The target was a CRISPR-associated protein from a Poribacteria bacterium, and the sequence used may represent a single domain of it. The binding site lay along a largely nonpolar helical face and the loops beside it. The binder was a nanobody (VHH) of 121 residues, numbered here sequentially along the chain.

Target sequence: MHIGLCEGRHEIKQNNGEALDGFIFSQVENPMDFLNHFAVASAFFAKIKECTLYVTGLTTLLTATLLAAEKAGVESLILMHYDRESGNYVPQDVSPLL

Starting nanobody: QVQLVESGGGLVQAGGSLRLSCAASGFTSGIAAGHWYRQAPGKEREWVAAIFVPNDLTHYADSVKGRFTISRDNAKNTVYLQMNSLKPEDTAVYYCNVLFISSGGEVLDYWGQGTQVTVSS

This is the structural model for those sequences.
Amino acid sequence: MHIGLCEGRHEIKQNNGEALDGFIFSQVENPMDFLNHFAVASAFFAKIKECTLYVTGLTTLLTATLLAAEKAGVESLILMHYDRESGNYVPQDVSPLL
Amino acid sequence: QVQLVESGGGLVQAGGSLRLSCAASGFTSGIAAGHWYRQAPGKEREWVAAIFVPNDLTHYADSVKGRFTISRDNAKNTVYLQMNSLKPEDTAVYYCNVLFISSGGEVLDYWGQGTQVTVSS
């Protein structure tokens, strides 16, 4: 399952050109509402235990998401980071750290 | 006061269809996620389907993929389960589970009372 961290103005696609399956955050009205960010990410991981996450948007959302994934017992989490030199997303497998 | 009401269960022949509904009331905000579970006689309760409401992301147990569809109606705070190509193995009590985010940032879960689905061969 290929998931964007935060929906933005730019469309995000997988390296093969396929669309993402969805996003954890769609609109963030208060970027300082950290408890809400954690709650939203926790609701996402309630039944999703394997995820390829495309890192976009605010670092505060990523922080909340990583903590929620750890607490929920997520078994596989791969972070995709955009690499401008290659024009592709590069994987960071954080599963061993959860 | 939060309440979940399931409906739409019943008796159906194999190959038939049913649509379950789970109406939520008493929330001050919308549902964050909706789930369906089922429990057959003598078995443990098992997860069936999930919907993450912000963008309608759905996920299914392998045993129901391609046959069941979870959906929601935002205006009615209702989660649905469309069950097609039903098999006798789908016979169970179906439970709705809803996740809600409190004003304090907690994820709270609520359960319905269950609705019986019986599939005859």

All structures and outcomes below were computed, so they are predictions of binding and not measurements.

In the starting model, the nanobody's CDR3 lay against A39, V40 and A43 of the target helix. CDR2 reached the target's A43 and F44, the loop from D21 to I24, and the N terminus. CDR1 and nearby framework residues gathered around the target's K47. Each round made one change to the current lead, the best design up to that point.

## Round 1: V53S

V53S, in CDR2, lowered the predicted affinity. The valine had no consistent contact with the target, yet the serine variant could not be placed with confidence. Contacts do not explain this, although valine may have helped to shape the loop.

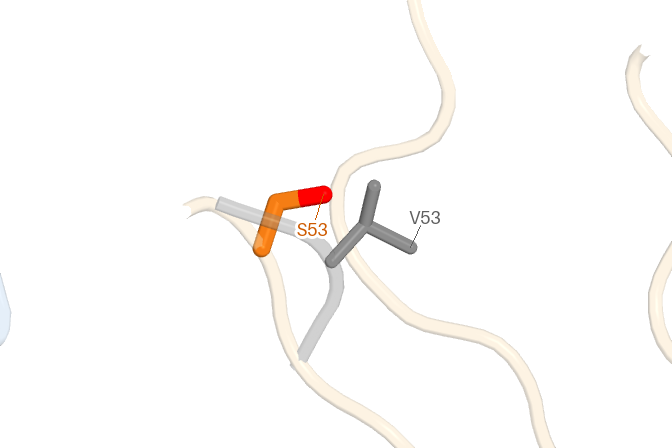
V53S, with no target residue near enough to draw; close-ups show the old side chain in gray, the new one in orange and target residues in blue. Throughout, dashed lines are the polar contacts of just the one model drawn; the text follows the consensus of the predictions, so the two can differ.

## Round 2: N55I

The calculation disfavored N55I, also in CDR2. The asparagine had formed a hydrogen bond to the backbone of the target's F23, whereas the variant had no reliable binding mode. Isoleucine's side chain cannot form hydrogen bonds, which may have cost the loop an anchor.

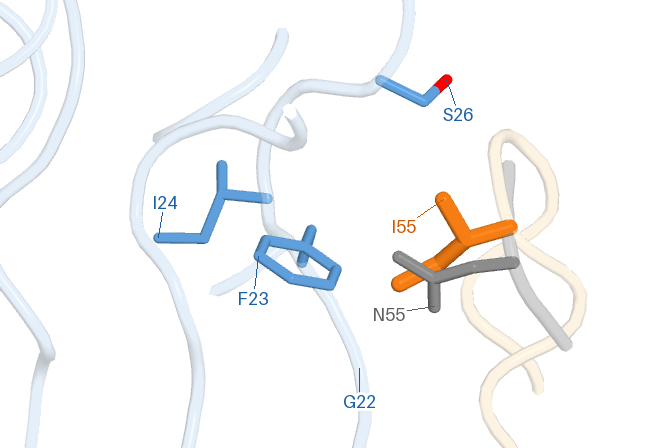
N55I beside the target's G22, F23, I24 and S26.

## Round 3: I101R

With I101R in CDR3, the modelled interface deteriorated. Isoleucine had rested against the target's A39 and V40, and no dependable pose emerged with arginine. A long, charged side chain was probably a poor partner for these small hydrocarbon groups.

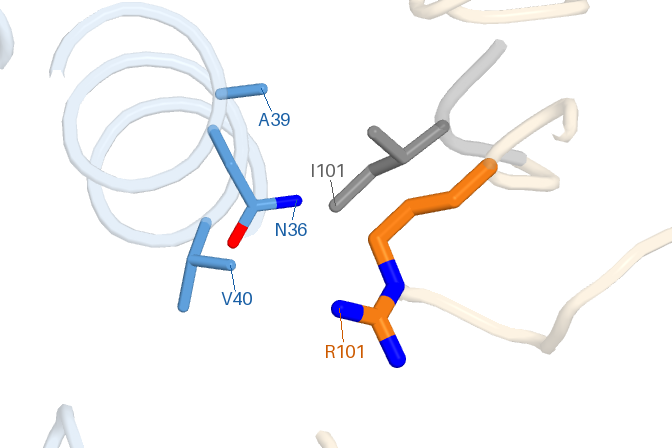
I101R overlaid on the earlier pose, near the target's N36, A39 and V40.

## Round 4: H35A

H35A, in CDR1, left the predicted affinity about the same. Alanine touched the target's K47, as histidine had. The binder's W47 lost contact with that lysine, but its L99 gained contact and its N97 formed a hydrogen bond to it, while N55 settled against the target's F23. These adjustments may have offset the missing ring. The change was not kept.

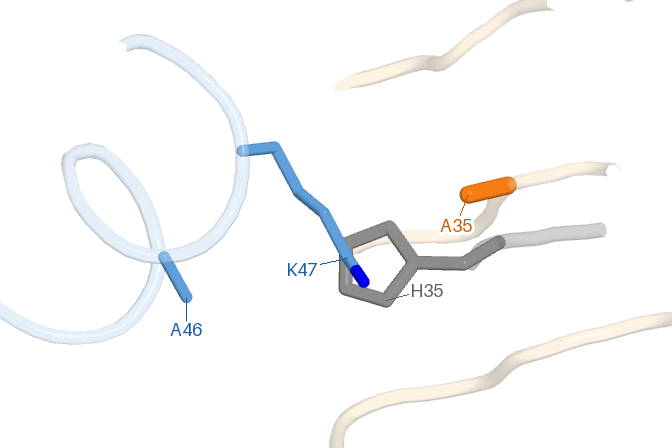
H35A next to the target's A46 and K47.

## Round 5: F52T

F52T, in CDR2, brought a predicted loss. The phenylalanine had bridged I24 of the target's loop and A43 and F44 of its helix. Threonine, which left the placement uncertain, was probably too short and polar to span this hydrophobic patch.

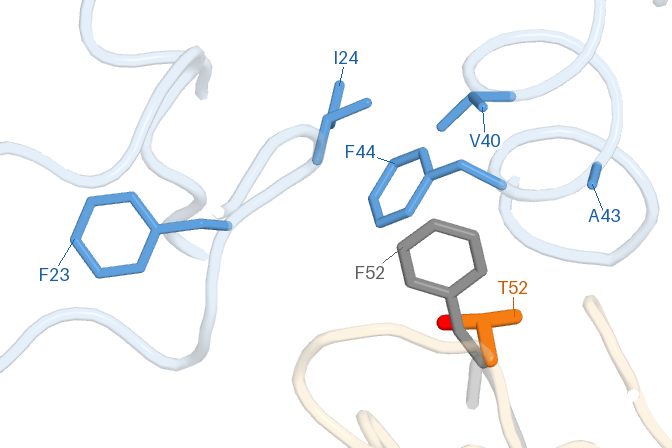
F52T superposed on the earlier pose, with the target's I24, V40, A43 and F44.

## Round 6: L99G

Predicted affinity fell with L99G in CDR3. Leucine had covered the target's A43, and without it no convincing complex was obtained. Glycine removes the side chain and loosens the backbone, and either effect could have mattered.

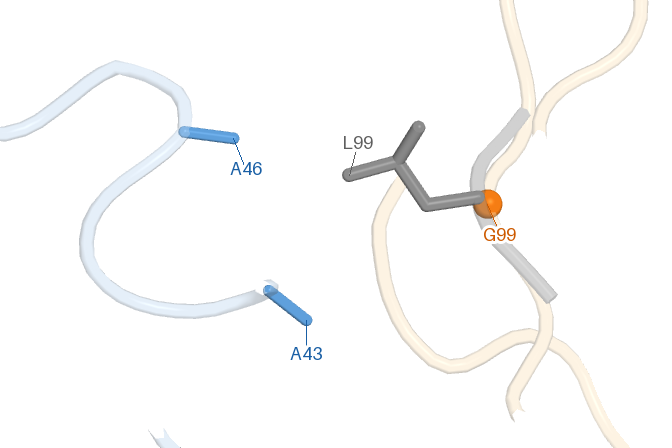
L99G set on the earlier pose, facing the target's A43 and A46.

## Round 7: I101F

I101F was disfavored by the calculation. Phenylalanine preserved the nonpolar character of the residue that had met the target's A39 and V40, but gave no trustworthy pose. Taken with the arginine result, this suggested that the position was sensitive to size and shape.

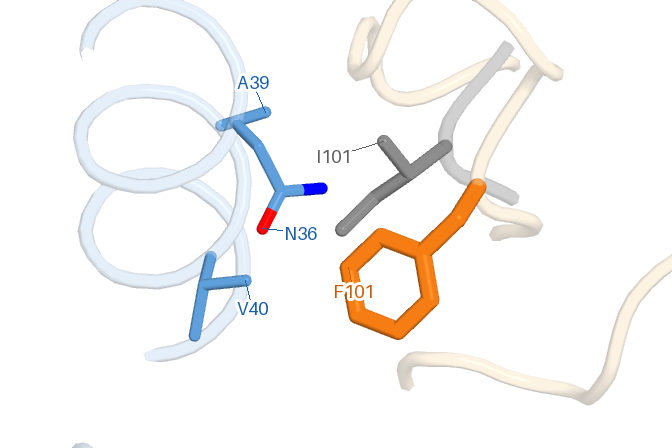
I101F overlaid on the earlier pose, beside the target's N36, A39 and V40.

## Round 8: F52M

The modelled interface deteriorated with F52M. Methionine is hydrophobic and longer than threonine, yet its variant also lacked a well-defined binding mode. The flat, rigid ring of phenylalanine may have fitted among the target's I24, A43 and F44 in a way that a flexible chain could not.

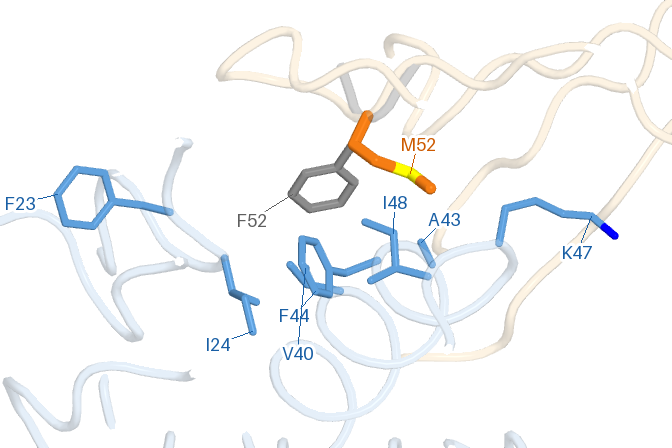
F52M placed on the earlier pose, among target residues including I24, A43 and F44.

## Round 9: N55F

N55F resulted in lower predicted affinity. The model could not position this variant securely against the target. Like isoleucine, phenylalanine offered no polar group to the backbone of the target's F23, and added hydrophobic surface apparently did not compensate.

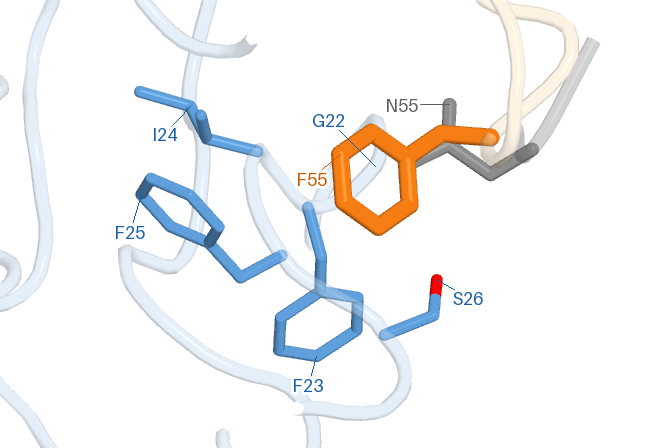
N55F superposed on the earlier pose, along the target's loop from G22 to S26.

## Round 10: L99H

A predicted loss followed L99H. The leucine contact with the target's A43 gave way to an uncertain pose. An alanine methyl group offers nothing to histidine's polar nitrogens, so the ring was probably ill matched to this spot.

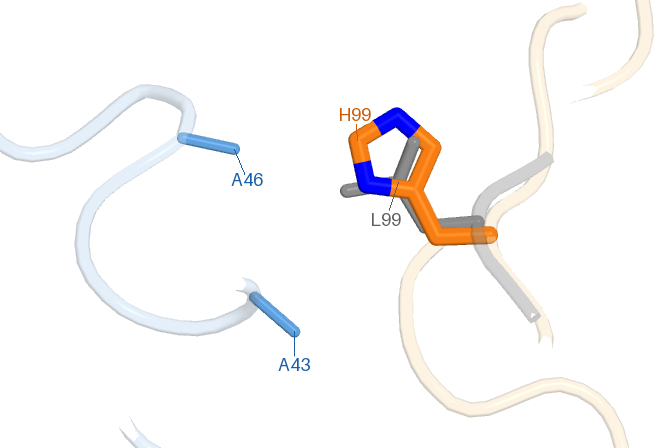
L99H overlaid on the earlier pose, near the target's A43 and A46.

## Round 11: V107F

The calculation disfavored V107F, in CDR3. Valine had lain against the target's A39, while the phenylalanine variant found no reliable orientation. The larger side chain may have crowded the helix where the loop approached it closely.

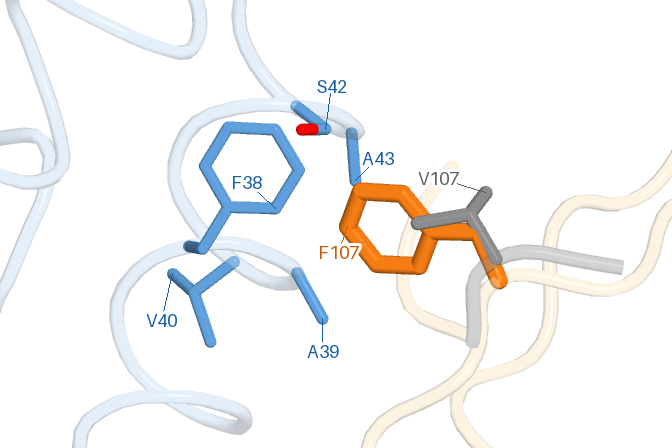
V107F set on the earlier pose, with the target's F38, A39, S42 and A43.

## Round 12: L99F

L99F lowered the predicted affinity, again without a dependable pose. Since a nonpolar ring failed to replace leucine over the target's A43, polarity alone was unlikely to explain the histidine result. The glycine, histidine and phenylalanine variants together suggested a need for a medium-sized aliphatic side chain.

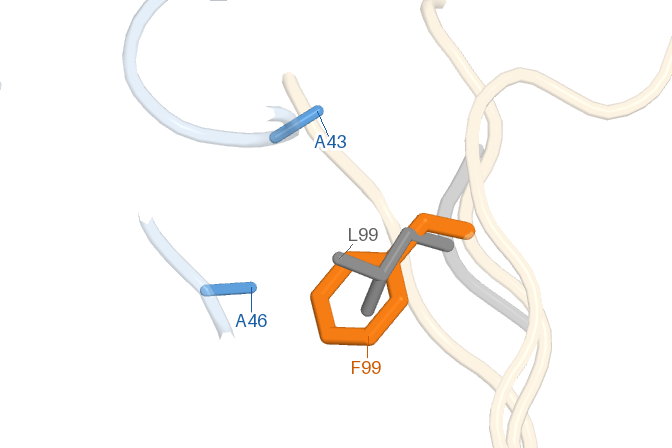
L99F superposed on the earlier pose, opposite the target's A43 and A46.

## Round 13: H59V

With H59V in CDR2, the modelled interface deteriorated. Histidine had touched the target's M1, and the valine variant's placement was doubtful. The shorter side chain may not have reached the N terminus, though the contacts gave little further explanation.

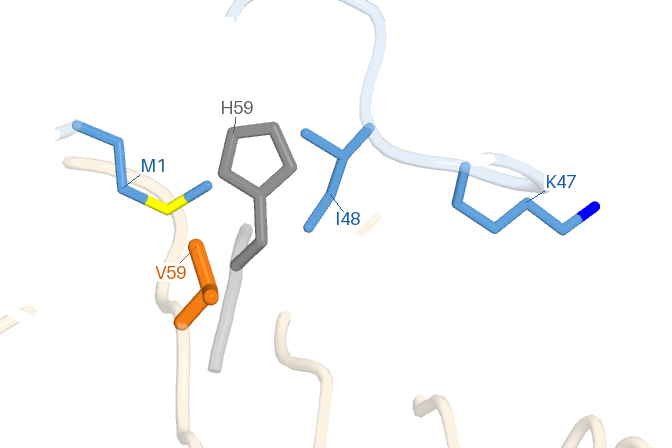
H59V near the target's M1, K47 and I48.

## Round 14: I101T

I101T produced a predicted loss and no credible binding mode. Threonine retains the β-branching of isoleucine but is smaller and carries a hydroxyl. With arginine and phenylalanine also disfavored, the target's A39 and V40 appeared to call for both the size and the hydrocarbon character of isoleucine.

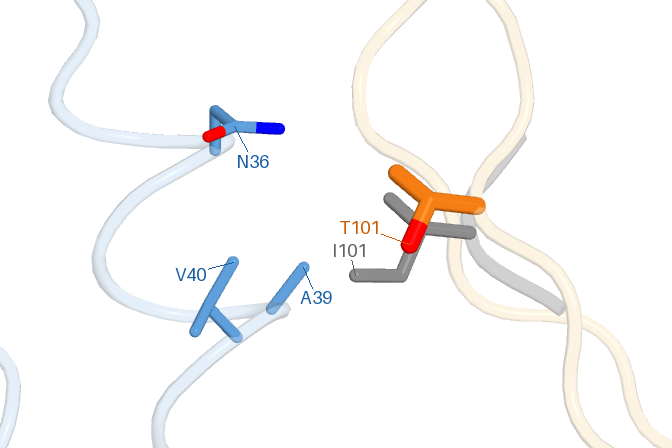
I101T overlaid on the earlier pose, next to the target's N36, A39 and V40.

## Round 15: A33L

Predicted affinity was lower for A33L, in CDR1. Alanine had only grazed the target's A43, and leucine left the complex poorly defined. The slight contact may have reflected a tight space with no room to fill. The starting design remained the current lead.

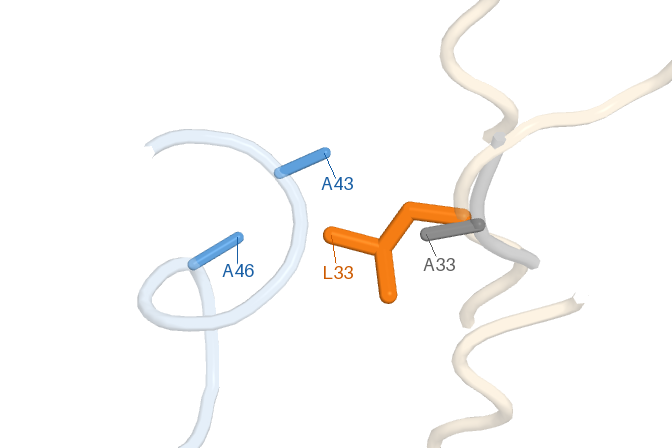
A33L placed on the earlier pose, beside the target's A43 and A46.

## Round 16: N55T

N55T brought a large predicted gain. Like asparagine, threonine formed a hydrogen bond to the backbone of the target's F23, but it also nestled against F23, I24 and F25. Its hydroxyl and methyl groups plausibly served the loop's polar backbone and nonpolar side chains at once, which isoleucine and phenylalanine could not do.

The interface shifted elsewhere too. The binder's L57 gained contact with the target's G22, V107 reached S42, and D109 formed a salt bridge with K47. That lysine lost its hydrogen bond to the binder's Y37 and its contacts with W47 and A50. The gain may therefore have reflected this wider resettling as well as the local fit. The variant became the current lead.

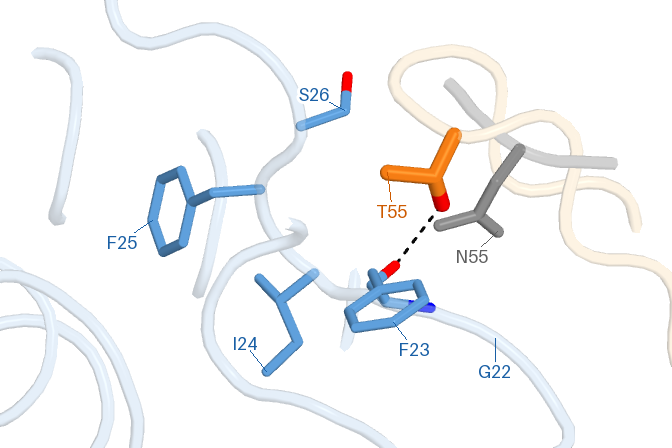
N55T against the target's G22, F23, I24, F25 and S26.

## Round 17: G105Y

The modelled interface improved with G105Y, in CDR3. Glycine had merely brushed the target's L35 and A39, whereas tyrosine lay against L35, N36 and A39. The ring probably covered helix surface that had been left exposed, so bulk was accommodated here as it had not been at binder positions 101 and 107. The current lead now carried N55T/G105Y.

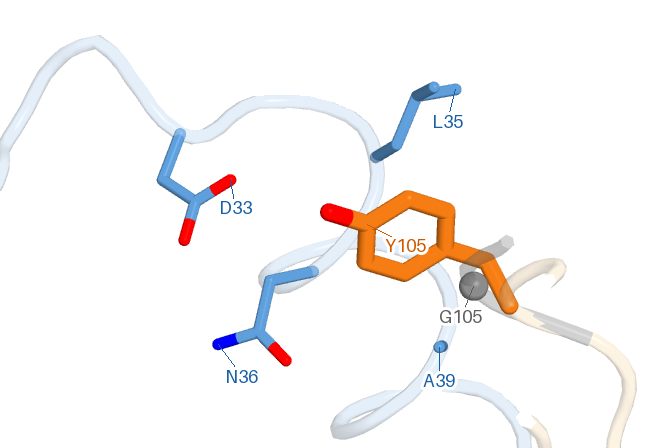
G105Y beside the target's D33, L35, N36 and A39.

## Round 18: Y105F

Y105F made little difference to the predicted affinity. Phenylalanine maintained the contacts with the target's L35 and N36, though not with A39. This suggested that the ring supplied most of the benefit and that the hydroxyl was dispensable. The current lead kept its tyrosine.

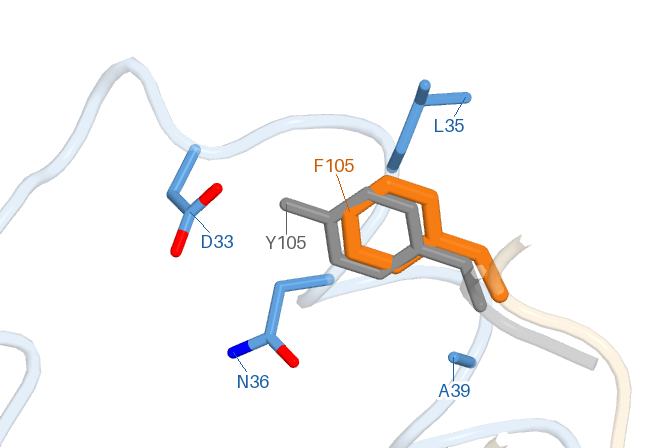
Y105F near the target's D33, L35, N36 and A39.

## Round 19: T55N

T55N, which restored the original asparagine with Y105 still present, caused a large predicted loss. Asparagine retained the backbone hydrogen bond and the contact with the target's F23, but not the contacts with I24 and F25. The binder's F52 also slipped away from the target's I24 and A43 and touched I48. Threonine thus seemed to help seat the neighboring ring, and Y105 did not make up for its absence. The reversion was discarded.

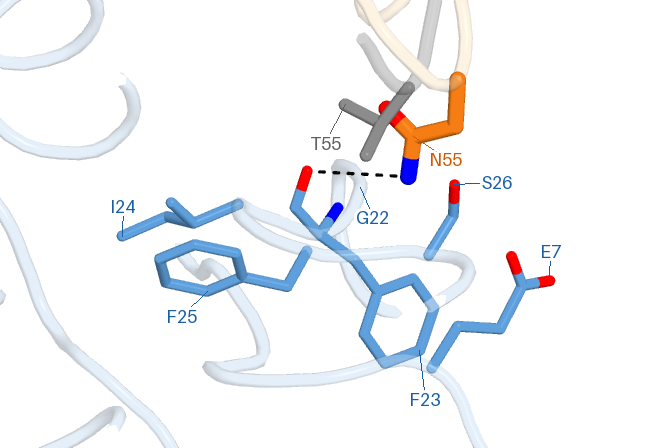
T55N with the target's E7 and its loop from G22 to S26.

## The final design

The best design overall was N55T/G105Y. Its predicted affinity was much higher than that of the starting nanobody, and its interface was modelled with confidence.

Final nanobody: QVQLVESGGGLVQAGGSLRLSCAASGFTSGIAAGHWYRQAPGKEREWVAAIFVPTDLTHYADSVKGRFTISRDNAKNTVYLQMNSLKPEDTAVYYCNVLFISSGYEVLDYWGQGTQVTVSS

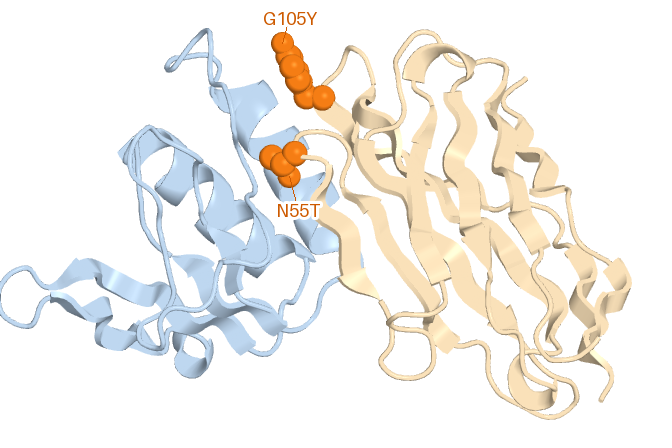
The final complex, with the target in pale blue, the binder in pale orange and the side chains changed by N55T/G105Y as orange spheres.

For this target, the predictions favored a closely fitted nonpolar interface with a polar anchor on the loop. At binder position 55 they favored threonine, which combined a hydrogen bond to the target's F23 backbone with packing along F23, I24 and F25. At position 52 they favored phenylalanine, bridging the target's I24, A43 and F44. Along the helix, they favored aliphatic L99 over the target's A43, I101 over A39 and V40, and compact V107 by S42 and A43. An aromatic ring at binder position 105, either tyrosine or phenylalanine, extended the coverage to the target's L35 and N36.

The calculation also favored keeping the binder's A33, V53 and H59, each on the evidence of one substitution, while position 35 tolerated alanine. The binder's P54 and L57 contacts and its D109 salt bridge to the target's K47 were part of the final model but were never tested directly.

The changes to avoid, according to the predictions, were purely hydrophobic residues or a return to asparagine at binder position 55, loss of the ring at 52, added bulk at 33, 99, 101 or 107, and smaller or polar replacements at 99 and 101. Most of these gave uncertain poses, so the explanations for them remain inferences.